The target was putative ubiquitin-like protein 4a from Pulicidae, with this sequence: MKILIKVLKGNDCWLEVNKDTTIKQIKTEAMSRLNISGPQQTLLLAGRPLIDENSVEFYDSIQEGTKLLLVIKKQEILNLNDELVKYLKKFYSDDTAQQLAKSFMIEFKRKTALLSLDDIERLASSDIL

The starting binder was a nanobody, numbered sequentially here rather than by an antibody scheme: QVQLQESGGGLVQAGGSLRLSCAASGNSIEGDYVGWYRQAPGKEREFVASIVDDDFTEYADSVKGRFTISRDNAKNTVYLQMNSLKPEDTAVYYCAVYDDDYYYFGPENFYWGQGTQVTVSS

Computed backbone of the complex, before any changes:
């Protein structure tokens, strides 16, 4: 069956899939065909993230001509969030892990934006528990 | 940072129509994923409709054929035209814009409006 992959703020492509094709395989093929890269991708149907390990057959609403949205976070220096989510998913649900990582990153950015290099060096050389 | 203001809600008879507006300020929402969600008392917030561009719109099964989402980039505004309204459509309607700084698509990664009440009487 043919499905349309719309990349958020990007180009579209049509993919040929079958009932056994996984969501991860769809994401990989779309990125390959569109010659794009990124550390994380989410495939969406009607506002719901699709799970990588599931097949097309798992989702009743995926049919000939179905349109899916692909959201890709570009490669960037802020890989800390990605690694933090990956680590937290060992202990928490996907939603909880992302919420915890988001909260951490907001506070981390706030605190590091307030520090000069000298401030950071003083903290590293002091007995702060 | 985007701020969202919904308007156009109100009380309407079953079979009637309403048009909701979501005006954005702070940043342009052109090209962004914009969604309408709704929450009835005692229920979880549910997806209603979304738009990325004129060629990519999605609808929940419960509203297909009755609701139409559209965008006016010149006004930085997204609309939800709601026709053939039913009592089951009674809810607070929220506009949301996905914050593409995040990897995962979830409600915590959206900018949300404060909502507008839609009440459909039978």
């Amino acid at each position: 069956m043919k499905i349309l992959i719309k990349v958020l703020k990007g180009n579209d492509c049509w993919l040929e899939v079958n009932k056994d094709t996984t969501i991860k395989q769809i994401k990989t093929e779309a990125m390959s065909r569109l010659n794009i890269s990124g550390p994380q991708q989410t495939l969406l149907l009607a506002g719901r993230p699709l799970i990588d390990e599931n097949s097309v057959e798992f989702y009743d609403s995926i049919q000939e001509g179905t349109k899916l949205l692909l959201v890709i976070k570009k490669q960037e220096i802020l890989n800390l969030n990605d690694e933090l989510v990956k680590y937290l998913k060992k202990f928490y649900s996907d939603d909880t892990a992302q919420q915890l990582a988001k909260s951490f990153m907001i506070e981390f950015k706030r605190k590091t934006a307030l520090l000069s290099l000298d401030d950071i060096e003083r903290l590293a050389s002091s007995d702060i528990l | 940072q985007v701020q969202l203001q919904e308007s156009g809600g109100g009380l309407v008879q079953a079979g009637g129509s309403l048009r909701l507006s979501c005006a954005a300020s702070g940043n342009s929402i052109e090209g962004d994923y914009v969604g309408w969600y709704r929450q009835a008392p005692g229920k979880e917030r549910e997806f209603v409709a979304s738009i990325v561009d004129d060629d990519f719109t999605e609808y929940a099964d419960s509203v297909k054929g009755r609701f139409t989402i559209s965008r006016d980039n010149a006004k930085n505004t997204v609309y939800l035209q709601m026709n053939s309204l039913k009592p089951e459509d009674t809810a607070v309607y929220y506009c949301a814009v996905y914050d593409d700084d995040y990897y995962y698509f979830g409600p915590e990664n959206f900018y949300w409006g404060q909502g507008t009440q839609v009440t459909v009487s039978s």

Every structure and binding outcome that follows came from computation, not from experiment.

The first design combined Y33→V + Y102→Q + Y103→H. In CDR1, Y33 rested against the target's L69. In CDR3, Y102 only grazed the target, while Y103 lay against its Q40, K73 and D82 and hydrogen-bonded to D82. These mutations left the nanobody a far weaker predicted binder. It could no longer be placed reliably on the target, so there were no new contacts to read. Lost aromatic surface was a plausible cause, but this design alone could not show which tyrosine mattered.

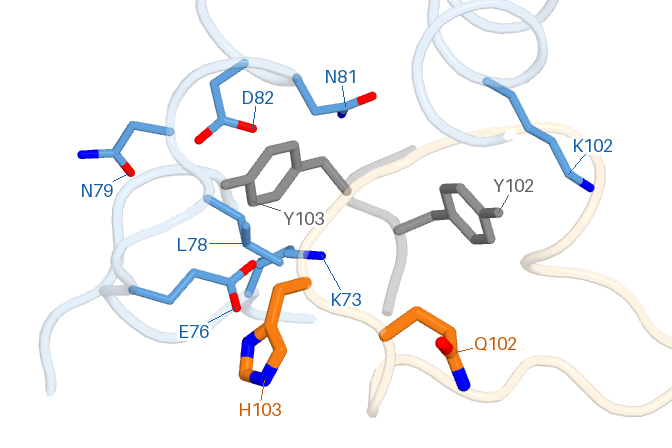
Y103→H + Y102→Q are laid onto the starting pose near target K73, L78 and D82, with old side chains gray, new ones orange and target residues blue. The close-ups each come from a single predicted structure, whose polar contacts are dashed; the description keeps to bonds found in a majority of the models.

Next came D101→N, at a CDR3 aspartate that had no lasting contact with the target. With this mutation applied, binding was expected to persist about unchanged. The asparagine just brushed the target's Q75, which suggested that the negative charge had been contributing little. The starting nanobody remained the best design so far.

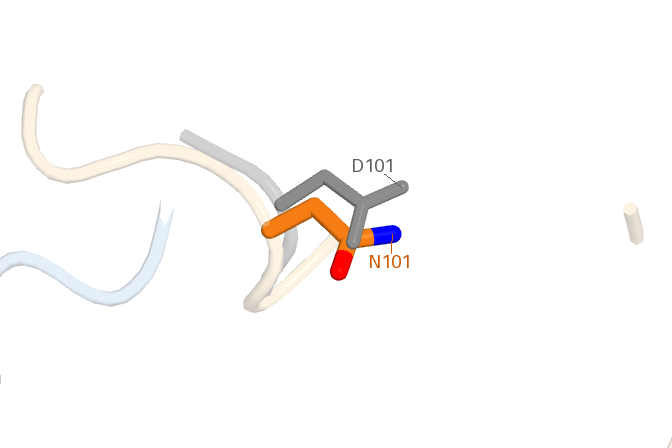
D101→N is shown with the old binder laid onto the new pose and no target residue near enough to draw.

Further along CDR3, N109→Y replaced an asparagine that lightly touched the target's K102. When binding was modelled, the result was parity with the best design so far. The pose shifted, the tyrosine skimmed target Q98 and K102, and the binder's Y103 stopped packing against target D82. The larger ring apparently found no snug place to sit, and it was not kept.

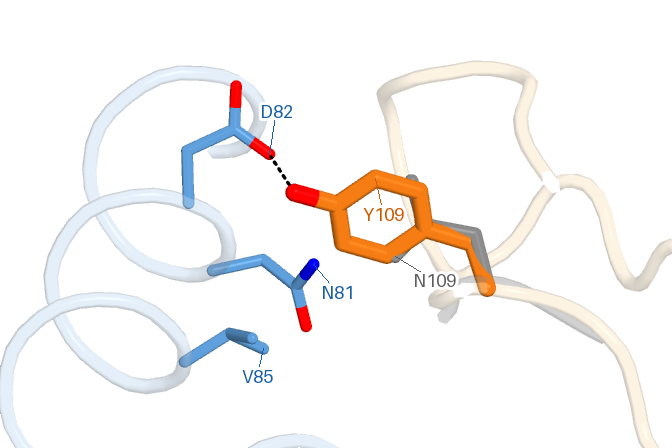
N109→Y appears with target N81, D82 and V85, the old binder overlaid on the new pose.

In CDR2, D55→Y changed a residue whose backbone hydrogen-bonded to the target's K67. This variant's affinity was estimated to be close to that of the best design so far. The tyrosine hydrogen-bonded to target K6 and D12 instead, while the binder's Y103 again lost its packing on target D82. That looked like an even trade, and the aspartate stayed.

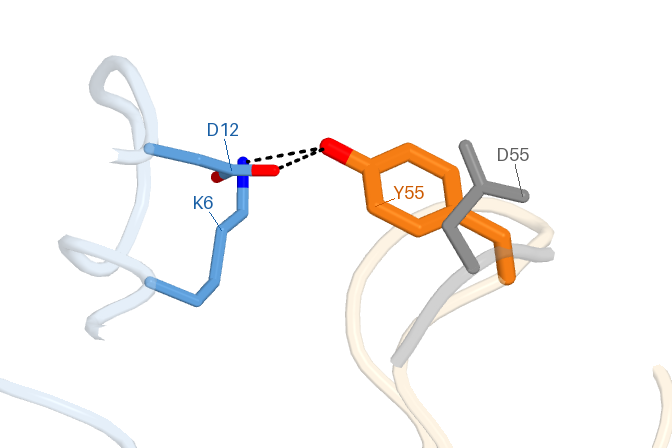
D55→Y is drawn beside target K6 and D12, with the old binder laid onto the new pose.

Then came Y33→F + Y103→F + Y104→G. On the target, Y33 touched L69, Y103 touched Q40, K73 and D82, and Y104 leaned on V85 and Q98. As a variant of the best design so far, this was predicted to be an equally effective binder. F33 still met target L69, F103 lay against Q40 and L78, and G104 grazed K73, to which the backbone of binder Y102 gained a hydrogen bond. The two hydroxyls and the ring at 104 seemed dispensable, although gains and losses could have cancelled. None of these mutations was carried forward.

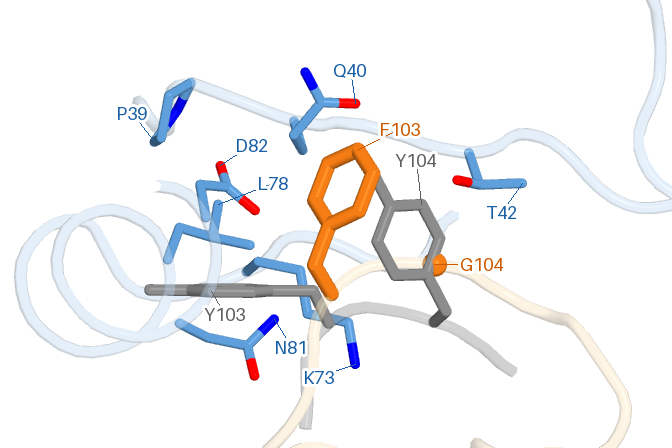
Y103→F + Y104→G are shown among target residues including Q40, K73, L78 and D82.

G31→K + F56→I + Y98→V reached into all three CDRs. G31 sat at the edge of the target's L8 and K9, F56 covered its K6, K67, L68 and L69, and Y98 pressed on its L8 and V71. The combination left a much weaker binder in the prediction, with no dependable pose. Trading two rings for smaller branched side chains may have opened gaps, and the added lysine may have repelled target K9, but those effects could not be separated.

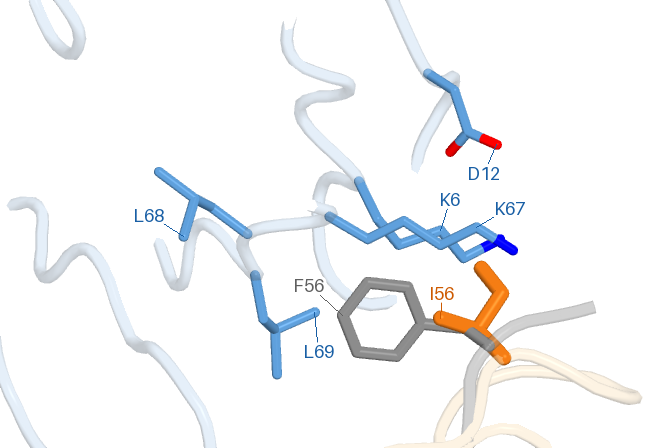
F56→I is laid onto the earlier pose beside target K6, K67, L68 and L69.

D53→L, by itself, replaced the CDR2 aspartate that formed a salt bridge with the target's K6. Once it was applied, binding was expected to weaken sharply, and no convincing arrangement of the complex emerged. Leucine is not much larger than aspartate but offers a lysine neither a charge nor a side-chain hydrogen bond, so the salt bridge was probably an important anchor.

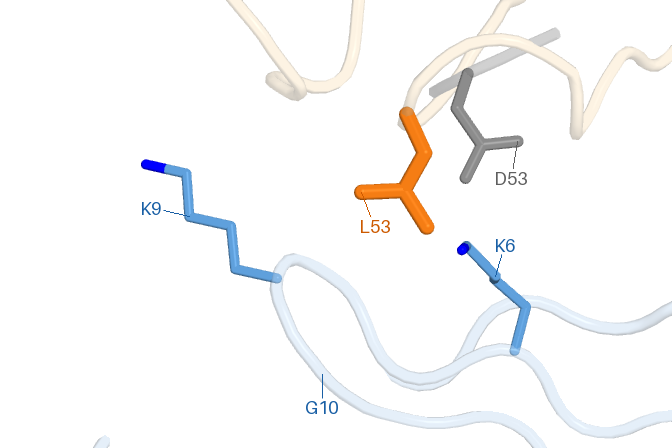
D53→L is laid onto the earlier pose near target K6, K9 and G10.

D55→Q returned to the aspartate whose backbone bonded to the target's K67. Binding for this variant was computed to be on a par with the best design so far. Glutamine kept the same bond, as one might expect of a contact made through the main chain. With aspartate, tyrosine and glutamine faring alike, this position seemed tolerant.

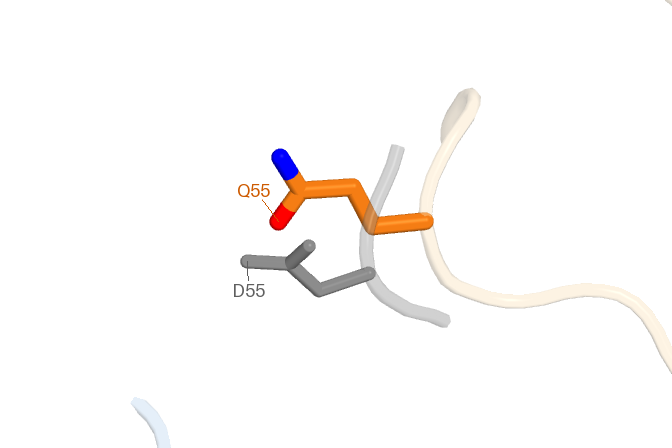
D55→Q is shown with no target residue close enough to be drawn.

In CDR1, D32→E lengthened the acid that paired with the target's K9. The estimated affinity was near that of the best design so far. Glutamate preserved the salt bridge, though the binder's Y103 lost its packing against target D82. Presumably the flexible lysine could accommodate either length. The starting sequence was still the one to beat.

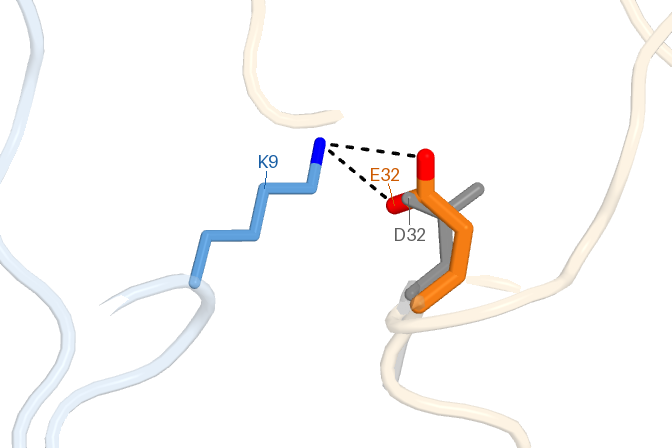
D32→E is shown with target K9.

F105→W changed a CDR3 phenylalanine that sat on the target's L44 and P49. This variant was predicted to be a stronger binder than the best design so far, and it took over that role. Tryptophan kept both contacts, reached target V71, and hydrogen-bonded to the backbone of target G47. The likely explanation was that an indole offers both a broader face for a hydrophobic patch and an NH for a backbone carbonyl, a donor that phenylalanine's ring lacks.

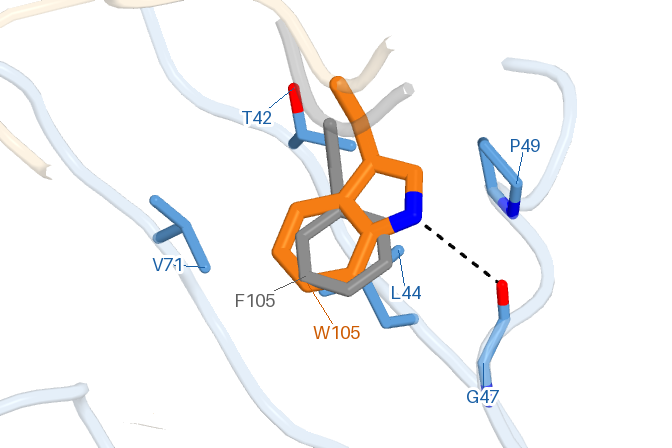
F105→W appears with target L44, G47, P49 and V71, the old binder overlaid on the new pose.

With W105 in place, the next design was D101→N + Y102→K + Y104→D. In this background, the backbone of D101 bonded to the target's K73, Y102 brushed that same lysine, and Y104 had no consistent partner. The three mutations left the nanobody a stronger predicted binder, and all were carried forward. Yet N101 only grazed target K74, D104 only grazed target Q40, and the binder's K102 held on to nothing. The contacts did not explain the gain. D101→N had been neutral alone in the starting nanobody, but no single mutation could be credited here.

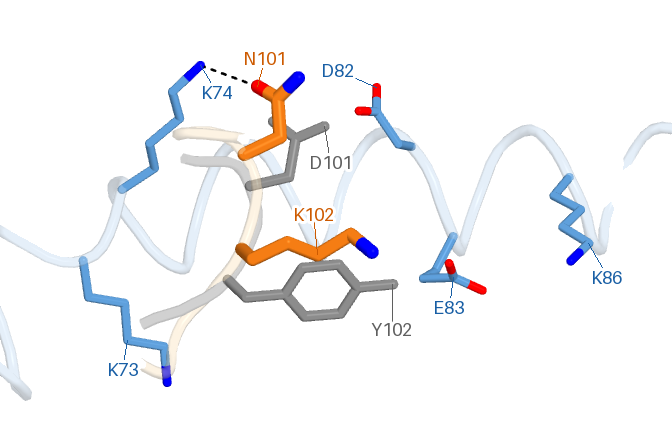
D101→N + Y102→K are drawn with target K73, K74, D82, E83 and K86.

On that base came G31→D + N101→Y + Y103→H. G31 lightly touched the target's L8 and K9, N101 skimmed its K74, and Y103 lay along its K73. With these mutations applied, binding was expected to weaken, so they were dropped. Each new residue did find a partner on the target: D31 met K9, Y101 met K74, and H103 both touched and hydrogen-bonded to K73. The binder's Y33 also reached target L8, and its D100 engaged target K74. But D55 lost its bond to target K67, Y98 came off target L8, and W105 came off target V71. Those losses may have outweighed the gains around the lysines, though the contacts alone could not settle it.

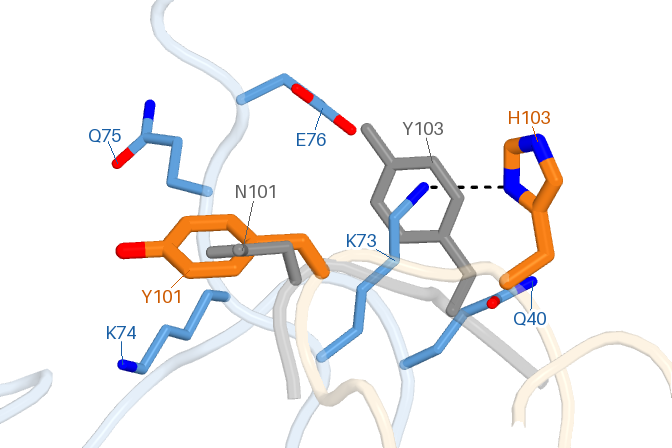
Y103→H + N101→Y are shown near target Q40, K73 and K74, with the old binder laid onto the new pose.

Y33→N altered only the CDR1 tyrosine resting on the target's L69. Its affinity was estimated to be far lower than that of the best design so far, and the binder had no trustworthy placement. A short polar amide was probably a poor substitute for a ring against leucine.

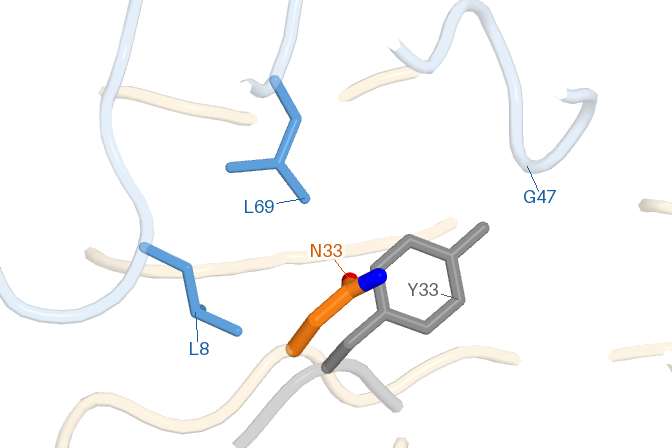
Y33→N is shown with target L8, G47 and L69.

Y33→V put a small hydrophobic side chain at that same contact with target L69. As a variant of the best design so far, it was a much weaker predicted binder, again without a settled pose. Hydrophobicity alone therefore seemed insufficient. Since phenylalanine had been tolerated in combination, the position probably needed the reach and flat face of a ring. This mutation might also have been enough to account for the first design's result.

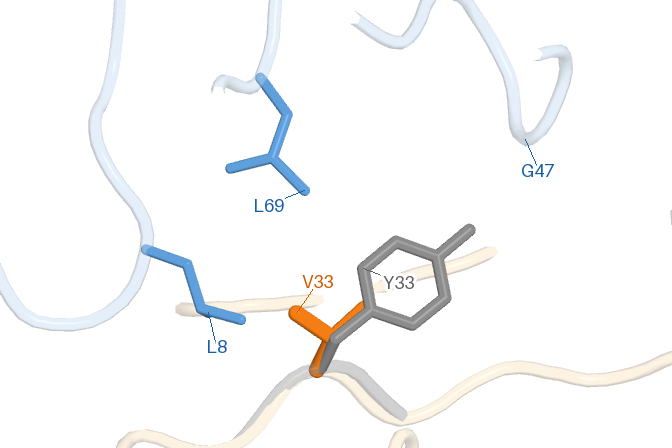
Y33→V is laid onto the earlier pose beside target L8, G47 and L69.

Y98→F removed the hydroxyl from the CDR3 tyrosine lying against the target's L8 and V71. When binding was modelled, the result was a gain over the best design so far, and the mutation was kept. F98 stayed on V71 but left L8, which the binder's Y33 picked up. Y103 gained target Q41, while W105 gave up target V71. Burying a hydroxyl without a partner is costly, so a plain ring may have suited this nonpolar patch better and let its neighbours resettle.

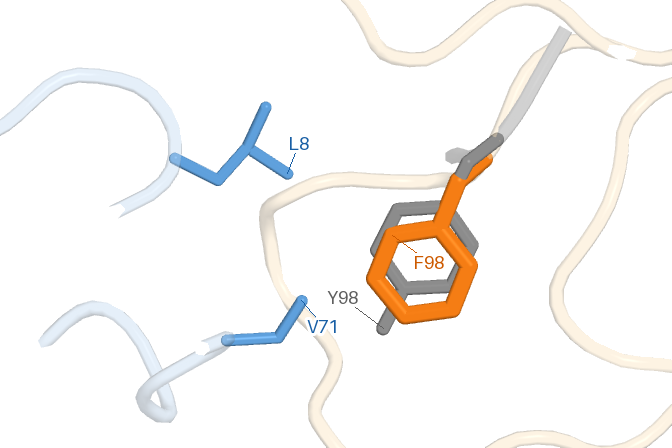
Y98→F is shown with target L8 and V71.

The best design overall thus carried Y98→F + D101→N + Y102→K + Y104→D + F105→W. It was predicted to bind far better than the start, with moderate confidence in the modelled interface. Its sequence was: QVQLQESGGGLVQAGGSLRLSCAASGNSIEGDYVGWYRQAPGKEREFVASIVDDDFTEYADSVKGRFTISRDNAKNTVYLQMNSLKPEDTAVYYCAVFDDNKYDWGPENFYWGQGTQVTVSS

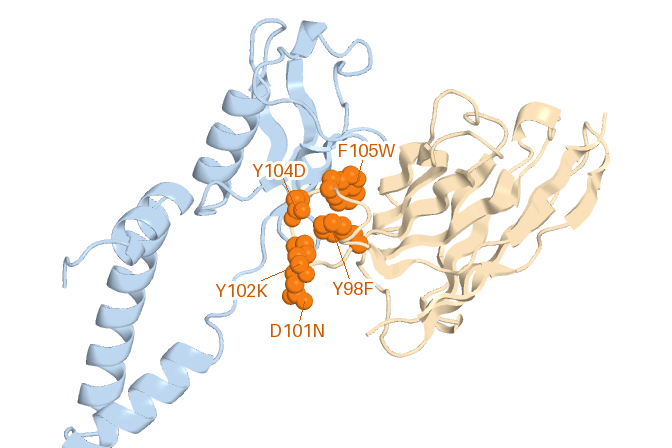
The whole final complex has the target in pale blue, the binder in pale orange, and side chains that differ from the start as orange spheres.

So what did this target want from a binder? The predictions favored aromatic side chains over its hydrophobic L8, L44, P49, L69 and V71. That meant tyrosine, or probably phenylalanine, at binder position 33, phenylalanine at 98, and tryptophan at 105, where it could also bond to the backbone of target G47. The binder's F56, V52 and F47 extended the packing, E58 bonded to the backbone of target A46, and Y103 lay against target Q40, Q41 and K73, although none of these was mutated alone.

The predictions also favored acids facing the target's lysines, most clearly D53 opposite K6. Target K9 paired with binder D100 and with either aspartate or glutamate at 32. Binder positions 55 and 109 tolerated the substitutions tried, and N101, K102 and D104 were favored as a set, for reasons that stayed unclear.

What the predictions argued against was a small side chain at 33, a hydrophobic replacement for D53 and, less certainly, shrinking the rings at 56 and 98. Histidine at 103 appeared only in weaker predicted binders, though never alone, and extra contacts around the target's K73 and K74 were no guarantee of better predicted binding.